# Designing an antibody Fv against CloN5

The target is clorobiocin biosynthesis protein CloN5, from Actinomycetes.

Target sequence: MIDEYRSELVKFVGEEFLSESERADLDAETPLLEAGILDSLRVAVLLNFIREELGVNVPLARLDMRNFADIATLAAMLADLAPVRSGGAA

Starting Fv, numbered sequentially along each chain: VH: QVQLVQSGAEVKKPGASVKVSCKASGYTSTLAVNHWVRQAPGQGLEWMGRIAPRNGVAKYAPRLQDRVTMTRDTSTSTVYMELSSLRSEDTAVYYCASRGASREYWGQGTTVTVSS VL: DVVMTQSPLSLPVTLGQPASISCKSSQSVDYSDADFYFNWFQQRPGQSPRRLIYQISKRSPGVPDRFSGSGSGTDFTLKISRVEAEDVGVYYCLQKVDYLQLFGQGTRLEIK

The two are predicted to dock like this:
Amino acid sequence: MIDEYRSELVKFVGEEFLSESERADLDAETPLLEAGILDSLRVAVLLNFIREELGVNVPLARLDMRNFADIATLAAMLADLAPVRSGGAA
Amino acid sequence: QVQLVQSGAEVKKPGASVKVSCKASGYTSTLAVNHWVRQAPGQGLEWMGRIAPRNGVAKYAPRLQDRVTMTRDTSTSTVYMELSSLRSEDTAVYYCASRGASREYWGQGTTVTVSS
Amino acid sequence: DVVMTQSPLSLPVTLGQPASISCKSSQSVDYSDADFYFNWFQQRPGQSPRRLIYQISKRSPGVPDRFSGSGSGTDFTLKISRVEAEDVGVYYCLQKVDYLQLFGQGTRLEIK
Repeated sequence: MIDEYRSELVKFVGEEFLSESERADLDAETPLLEAGILDSLRVAVLLNFIREELGVNVPLARLDMRNFADIATLAAMLADLAPVRSGGAA
Repeated sequence: QVQLVQSGAEVKKPGASVKVSCKASGYTSTLAVNHWVRQAPGQGLEWMGRIAPRNGVAKYAPRLQDRVTMTRDTSTSTVYMELSSLRSEDTAVYYCASRGASREYWGQGTTVTVSS
Repeated sequence: DVVMTQSPLSLPVTLGQPASISCKSSQSVDYSDADFYFNWFQQRPGQSPRRLIYQISKRSPGVPDRFSGSGSGTDFTLKISRVEAEDVGVYYCLQKVDYLQLFGQGTRLEIK
């Protein structure tokens, strides 16, 4: 599940926030805030993707910028918040 | 091929400042972050801080934040580390590194000697 | 503050024998993503450091498969299955905590 979140997030961030030439360099440890890939507006766009496509609601208490520092951190948070699923569906 | 070429060795007196440059040649990741790491003679590695060349934002090790400044010049693909109020304990080899998750490059090191 | 402690600090090894280096974090790293920010570096004599292992267990490009990393929580291990002469040097663990990069003290690997 955490690996599925990482894969989906890498794809989305690359497609939505990066140029085609930048996407090859993106991975789960890319420093999204520090490299300037995310800002407050883009975090909101990302939260909508997470809710609509990944099925996870991030509660207000978890809207700490540290949770958005990179995709690995974000995916770990989503795995912690995700409901348990029978059948292993993403 | 990527190379990080650092400026040459420096000898300084206590109380002075030093500014070390690190120039990238060849392709480097636009998403990479540049780190500075120093190593005193016979000692281990000490992380000093990092700067993102994409937006110029830097963060520093707490022990050094009063004395270190990191900057970049995107037109020359160069990052800089400046350390002020030098002491003999700052004698070290200073390394720059360009770090992404899967790709990492290191400069050759710059020896800074602080002696009275 | 988080402290990374390596053991042993000096590791004499016979050529062809295995070696193991431990690194312990003073804080657990499960949800702070230390699992993805845990690296091992090698510094050969007279050279700049190079990264061997990232994300606990992934080998950097060009790193031989005799190097392996493992661990979780506070305990991390670098193993060399068969030590070769070119493996002489100092090995460092590195853990990222928030914005900080925290090196262990280093382990000097020498051939007996």

Every structure and every statement about binding here comes from computation, not experiment.

## CDR-H1, CDR-H2 and their light-chain neighbors

Problem: Heavy Asn55 only grazes target Glu34, Ala35 and Gly36. What does heavy N55Y do?

Solution: The model finds this variant less likely to bind than the starting design. It cannot place the complex reliably, so a poor fit for the bulky ring is only a guess.

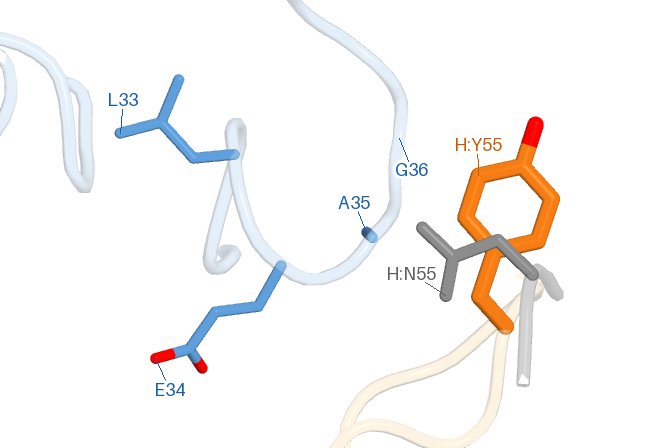
Heavy N55Y near target Leu33, Glu34, Ala35 and Gly36, with the old side chain gray, the new one orange and target residues blue. Here and below, any dashes link polar atoms that lie close in one sampled model; some don't hold up in repeat predictions, and the text doesn't count them.

Problem: Heavy Thr30 brushes target Glu22 and Asp25. Does heavy T30V, trading a hydroxyl for a methyl, matter?

Solution: Predicted binding is about the same, and the starting design stays. Heavy Val30 rests against target Glu22. Elsewhere, light Tyr54 meets target Glu29, while light Lys58 nears the like-charged target Arg6, so small gains and costs may cancel.

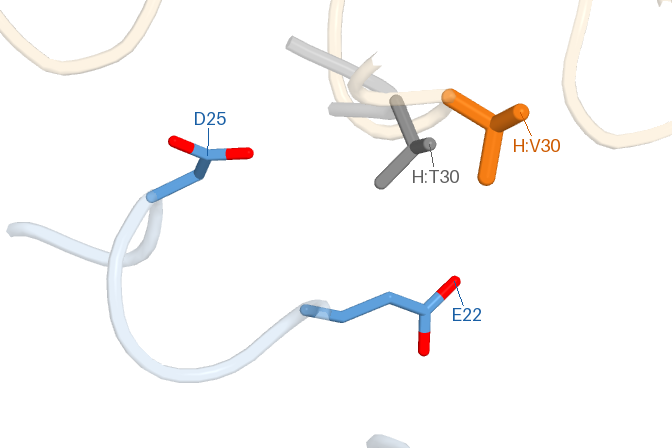
Heavy T30V beside target Glu22 and Asp25.

Problem: Heavy Ser29 hydrogen-bonds to target Asp25, heavy Asn55 skims target residues 34 to 36, and light Tyr37 touches and hydrogen-bonds to target Asp70. How does heavy S29D + heavy N55Y + light Y37S fare?

Solution: Binding is less likely, by the model, and the pose is uncertain. Aspartate could repel target Asp25, and serine may fall short of target Asp70, but heavy N55Y was already unfavorable alone.

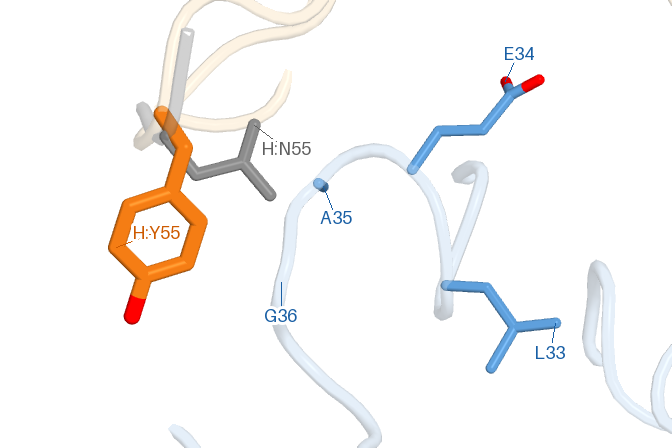
Heavy N55Y with target Leu33, Glu34, Ala35 and Gly36.

Problem: Heavy Val33 lies against target Pro31, and heavy Ala52 against target Ala35. Heavy Arg54 forms a salt bridge with target Glu22 and hydrogen-bonds to the backbone of target Gly36. What follows from heavy V33M + A52E + R54K?

Solution: This variant is far less likely to bind, by the model, and has no dependable pose. Glutamate may be unwelcome near target Glu34, and lysine offers fewer hydrogen-bond donors than arginine, though the effects cannot be separated.

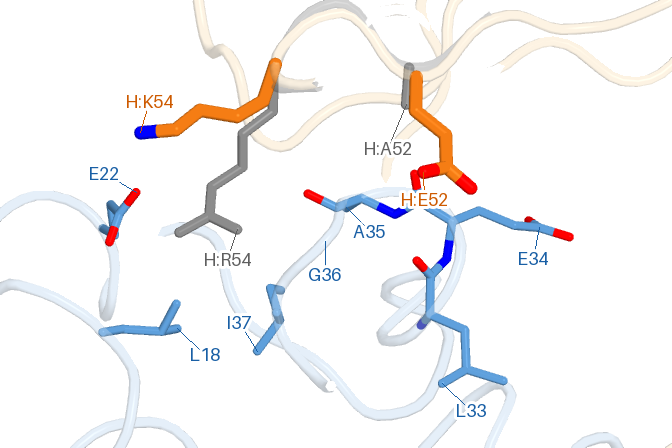
Heavy R54K and A52E, laid onto the earlier design's pose, near target Leu18, Glu22 and residues 33 to 37.

## CDR-H3 and the surrounding loops

Problem: Heavy Gly100, light Ser32 and light Phe36 make no lasting contact with the target. What happens with heavy G100A + light S32M + light F36Y?

Solution: The model rates binding more likely, making this the best design so far. Light Met32 reaches the helical target residue Asp80, while the other new side chains still lack consistent contact. Methionine's reach may help, as may alanine's stiffening of CDR-H3, but neither is tested alone.

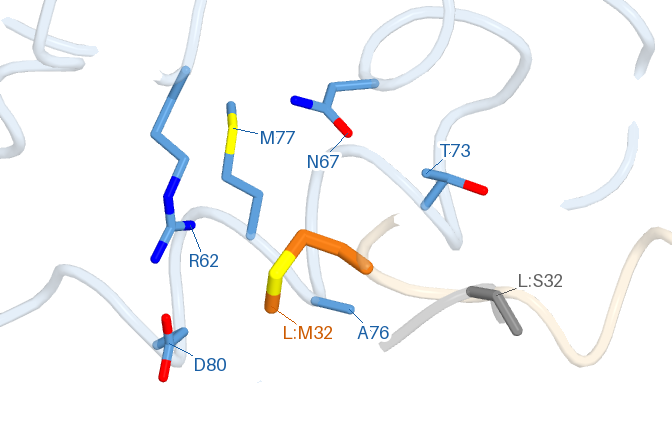
Light S32M among target Arg62, Asn67, Thr73, Ala76, Met77 and Asp80.

Problem: Heavy Val33 now touches target Pro31, Glu34 and Ala35. Heavy Arg54 pairs with target Glu22, hydrogen-bonds to the backbones of target Phe17 and Gly36, and leans on target Ile37, close to the like-charged target Arg42. What about heavy V33I + R54W?

Solution: Predicted binding becomes far less likely, and the edits are dropped. No trustworthy pose emerges. Tryptophan cannot form arginine's salt bridge, a plausible cause, although isoleucine may contribute.

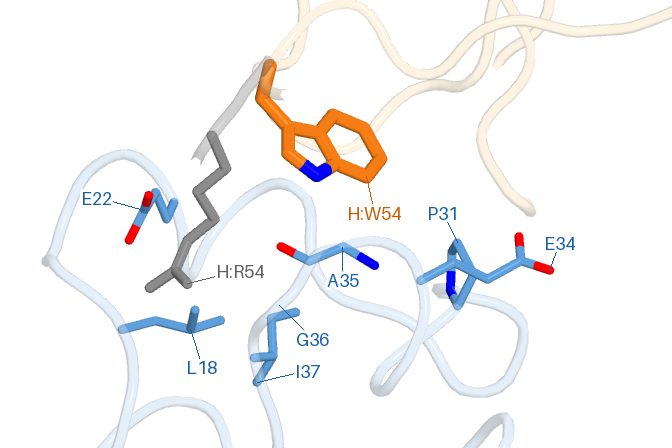
Heavy R54W near target Leu18, Glu22, Pro31 and residues 34 to 37.

Problem: Heavy Arg99 has no persistent target partner. Does heavy R99K, which keeps the charge, change anything?

Solution: By the model, the variant is far more likely to bind, and it becomes the best design so far. Heavy Lys99 only brushes target Asp27, but the pose shifts. Heavy Arg54 and Asn55 gain hydrogen bonds to the backbones of target Ala35 and Glu34, respectively, and heavy Asn55 settles against target Ala35. Heavy Val33 and Arg50 give up some packing. The slimmer lysine probably helps indirectly, by letting the Fv sit differently.

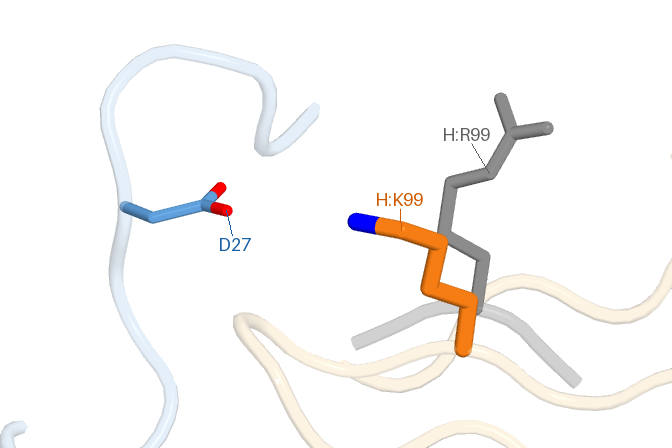
Heavy R99K beside target Asp27, with the old binder laid onto the new pose.

## CDR-H2 and CDR-L3

Problem: Heavy Lys59 rests against target Glu34. What does heavy K59R bring?

Solution: Binding is more likely, by the model, so the edit is carried forward. Heavy Arg59 forms a salt bridge with target Glu34, probably because its longer, broader side chain meets the carboxylate more easily. Light Lys96 also gains a salt bridge with target Glu29, while light Tyr31 leaves target Thr73.

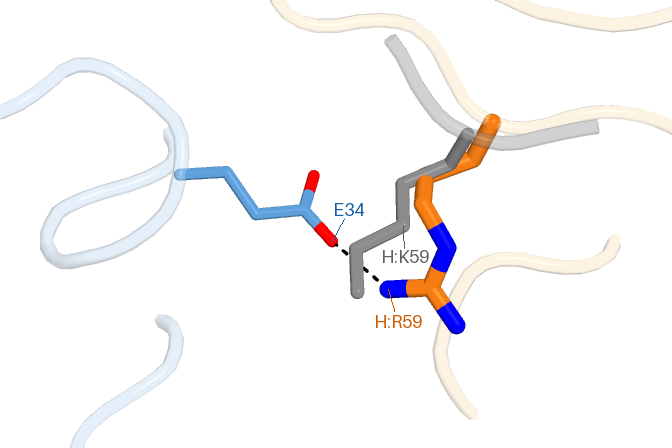
Heavy K59R beside target Glu34.

Problem: Heavy Ala52 touches target Ala35, and light Lys96 forms salt bridges with target Glu29 and Asp70. How does heavy A52L + light K96R compare?

Solution: The pair makes binding more likely in the model and gives the best design so far. Heavy Leu52 spreads across target Pro31, Glu34 and Ala35, and light Arg96 keeps the salt bridges, although heavy Leu31 loses touch with target Thr30. Fuller coverage of a largely nonpolar patch could explain the gain, but arginine may share the credit.

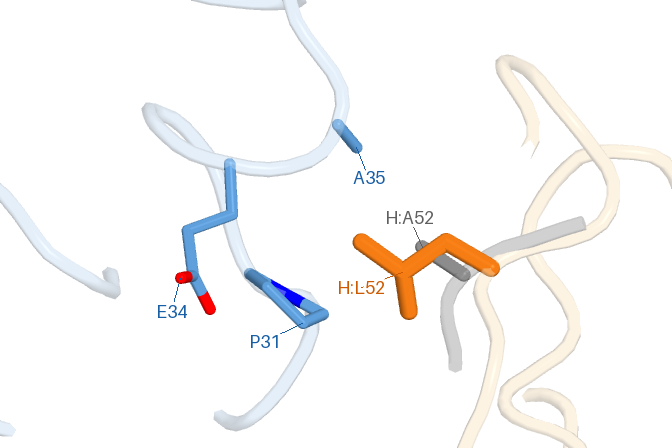
Heavy A52L against target Pro31, Glu34 and Ala35.

Problem: Heavy Leu52 covers target Pro31, Ala35 and the acidic Glu34. What is the effect of heavy L52K?

Solution: The model judges the variant far less likely to bind, so leucine stays. Heavy Lys52 makes a salt bridge with target Glu34 but abandons target Pro31, and light Arg96 loses its bridge to target Glu29. With heavy Arg50 and Arg59 already nearby, another positive charge seems a poor trade for nonpolar contact.

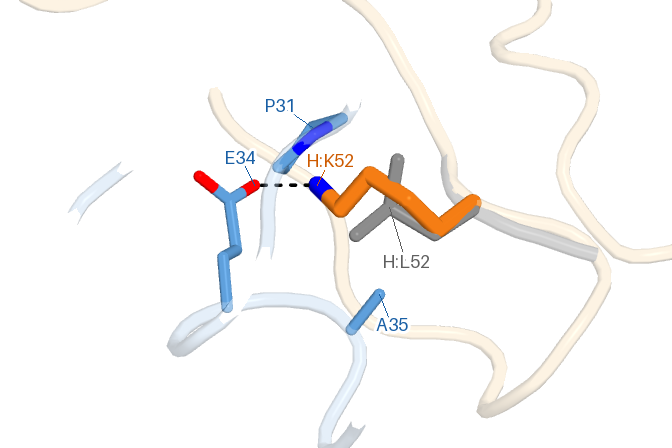
Heavy L52K with target Pro31, Glu34 and Ala35.

## CDR-H1 and the light-chain loops

Problem: Heavy Leu31 nestles among target Leu18, Glu22, Asp25 and Leu26. Light Tyr37 contacts target Glu29 and Ala72 and hydrogen-bonds to target Asp70 and Thr73. What comes of heavy L31R + light Y37F?

Solution: Binding is far less likely, by the model, and neither edit is kept. Heavy Arg31 engages target Ser21 and forms a salt bridge with target Asp25, but leaves the target leucines. Light Phe37 keeps the ring contacts without the hydrogen bonds. Heavy Ser29, Thr30 and Arg103 also lose their polar links to target Glu22 or Asp25. New contacts, including a bridge from heavy Lys99 to target Glu29, apparently cannot compensate, and either edit could be responsible.

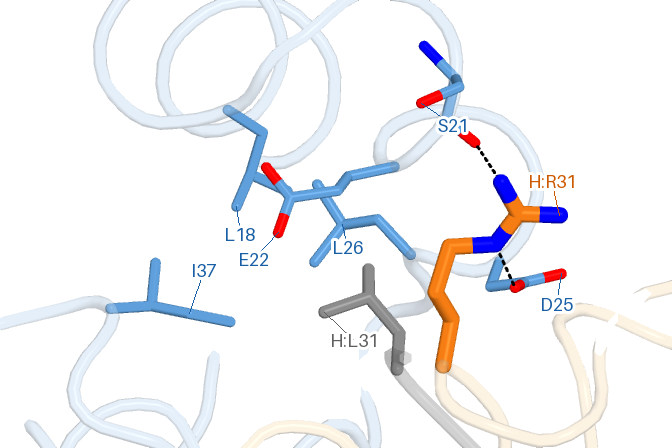
Heavy L31R among target Leu18, Ser21, Glu22, Asp25, Leu26 and Ile37.

Problem: Light Arg96 forms salt bridges with target Glu29 and Asp70. How does light R96Y fare?

Solution: Tyrosine leaves the Fv far less likely to bind, by the model, and is discarded. It merely grazes target Glu29, and the salt bridges vanish. This acidic spot appears to need a positive charge, which lysine and arginine both supply.

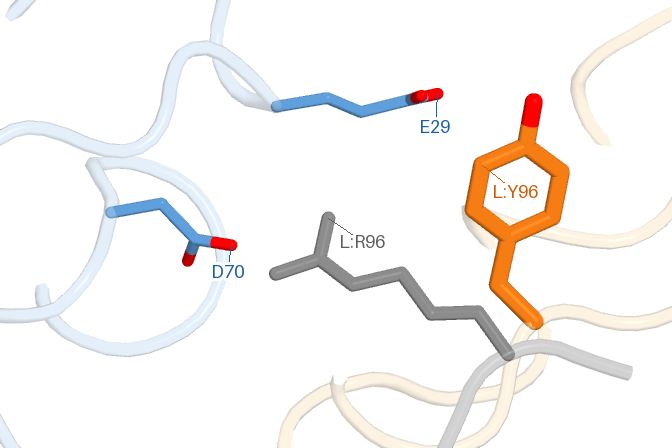
Light R96Y near target Glu29 and Asp70.

Problem: Heavy Val33 sits against target Pro31. What does heavy V33R do?

Solution: The predicted chance of binding hardly moves, and valine is retained. Heavy Arg33 touches target Glu29 and Pro31 and forms a salt bridge with target Asp27. However, heavy Lys99 loses its own bridge to that aspartate, and heavy Leu31 leaves target Leu18. The new charge seems to replace an interaction rather than add one.

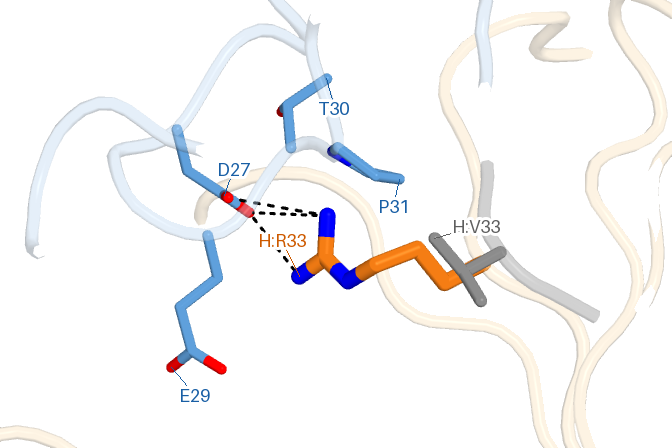
Heavy V33R with target Asp27, Glu29, Thr30 and Pro31.

## CDR-H2 and CDR-L1

Problem: Heavy Leu52 covers target Pro31, Glu34 and Ala35, and heavy Val57 skims target Glu34. Light Tyr37 touches target Glu29 and Ala72 and hydrogen-bonds to target Asp70 and Thr73. What happens with heavy L52F + heavy V57I + light Y37R?

Solution: The model finds binding less likely, so the best design so far stands. Heavy Phe52 loses target Glu34, heavy Ile57 remains marginal, and light Arg37 only brushes target Thr73. Heavy Arg54 drops its hydrogen bond to the backbone of target Ala35. Light Met32 and Asp35 gain links to target Arg6, but these probably fail to offset the losses, which cannot be pinned on one edit.

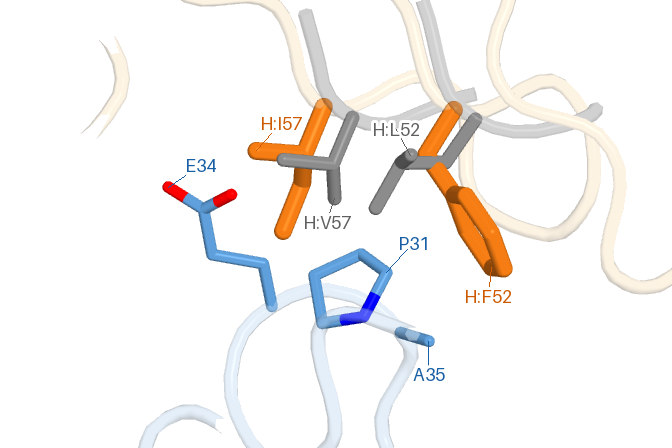
Heavy L52F and V57I near target Pro31, Glu34 and Ala35.

Problem: Light Tyr36 now lies against target Arg6, Ala28, Glu29 and Ala72. What does light Y36H change?

Solution: The variant is about as likely to bind, by the model, and is not adopted. Light His36 keeps these contacts except target Ala28, suggesting that a smaller ring serves much the same purpose.

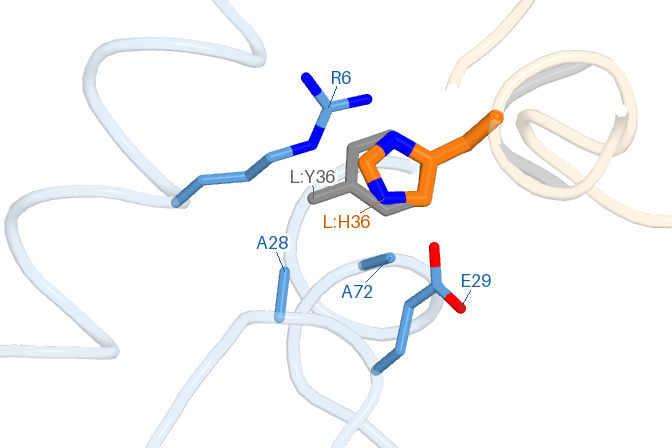
Light Y36H among target Arg6, Ala28, Glu29 and Ala72.

Problem: Light Asp33 forms a salt bridge with target Arg6. How does light D33L compare?

Solution: The model sees little difference in the likelihood of binding, and aspartate stays. Light Leu33 rests on target Ala76 instead, so nonpolar contact may make up for the lost charge pair.

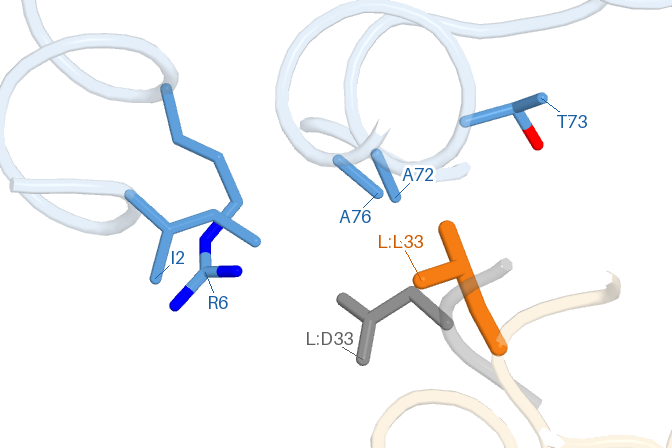
Light D33L near target Ile2, Arg6, Ala72, Thr73 and Ala76.

Problem: Light Met32 lies along target Ala76, Met77 and Asp80. What follows from light M32R?

Solution: Predicted binding is essentially unchanged, and methionine remains. Light Arg32 makes only glancing contact with target Ala76, which suggests that methionine's packing contributes little in this design.

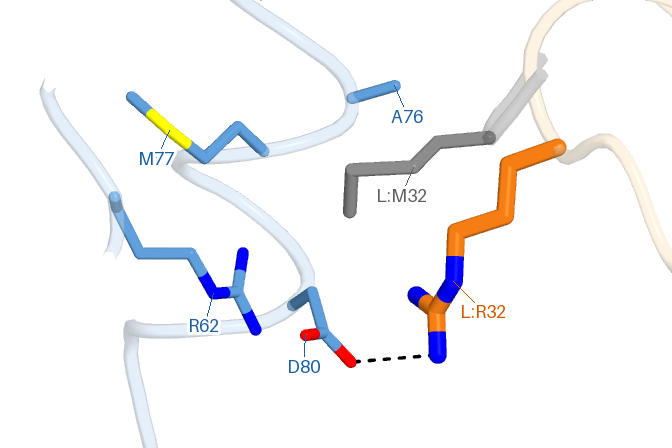
Light M32R near target Arg62, Ala76, Met77 and Asp80.

## The whole interface

The best design overall carries heavy A52L + K59R + R99K + G100A and light S32M + F36Y + K96R. By the model, it is far more likely to bind than the starting Fv, and its interface is confidently predicted.

Final sequences: VH: QVQLVQSGAEVKKPGASVKVSCKASGYTSTLAVNHWVRQAPGQGLEWMGRILPRNGVARYAPRLQDRVTMTRDTSTSTVYMELSSLRSEDTAVYYCASKAASREYWGQGTTVTVSS VL: DVVMTQSPLSLPVTLGQPASISCKSSQSVDYMDADYYFNWFQQRPGQSPRRLIYQISKRSPGVPDRFSGSGSGTDFTLKISRVEAEDVGVYYCLQRVDYLQLFGQGTRLEIK

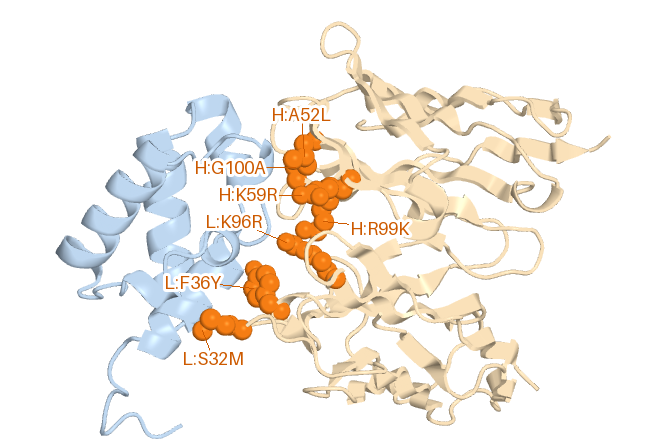
The final complex, with the target pale blue, the binder pale orange and side chains that differ from the start as orange spheres.

The predictions favor positive side chains matched to the target's acidic residues. Heavy Arg54 serves target Glu22, heavy Arg103 target Asp25, heavy Lys99 target Asp27, and heavy Arg50 and Arg59 target Glu34. Light Arg96 spans target Glu29 and Asp70. The choice of base matters: the model prefers lysine at heavy 99 but arginine at heavy 59.

Between these charges, the favored design places leucine at heavy 31, against target Leu18 and Leu26, and at heavy 52, over target Pro31 and Ala35. Hydrogen bonds come from small polar residues at heavy 29, 30 and 55, and from tyrosine at light 37. Heavy 30 and 33 and light 32, 33 and 36 each tolerate an alternative.

The predictions argue against lysine at heavy 52, tyrosine at heavy 55 and removing the charge at light 96. Replacing heavy Leu31, heavy Arg54 or light Tyr37 also looks risky, though that evidence comes only from combined edits. Even on this acidic surface, the model does not reward a new salt bridge that displaces existing contacts.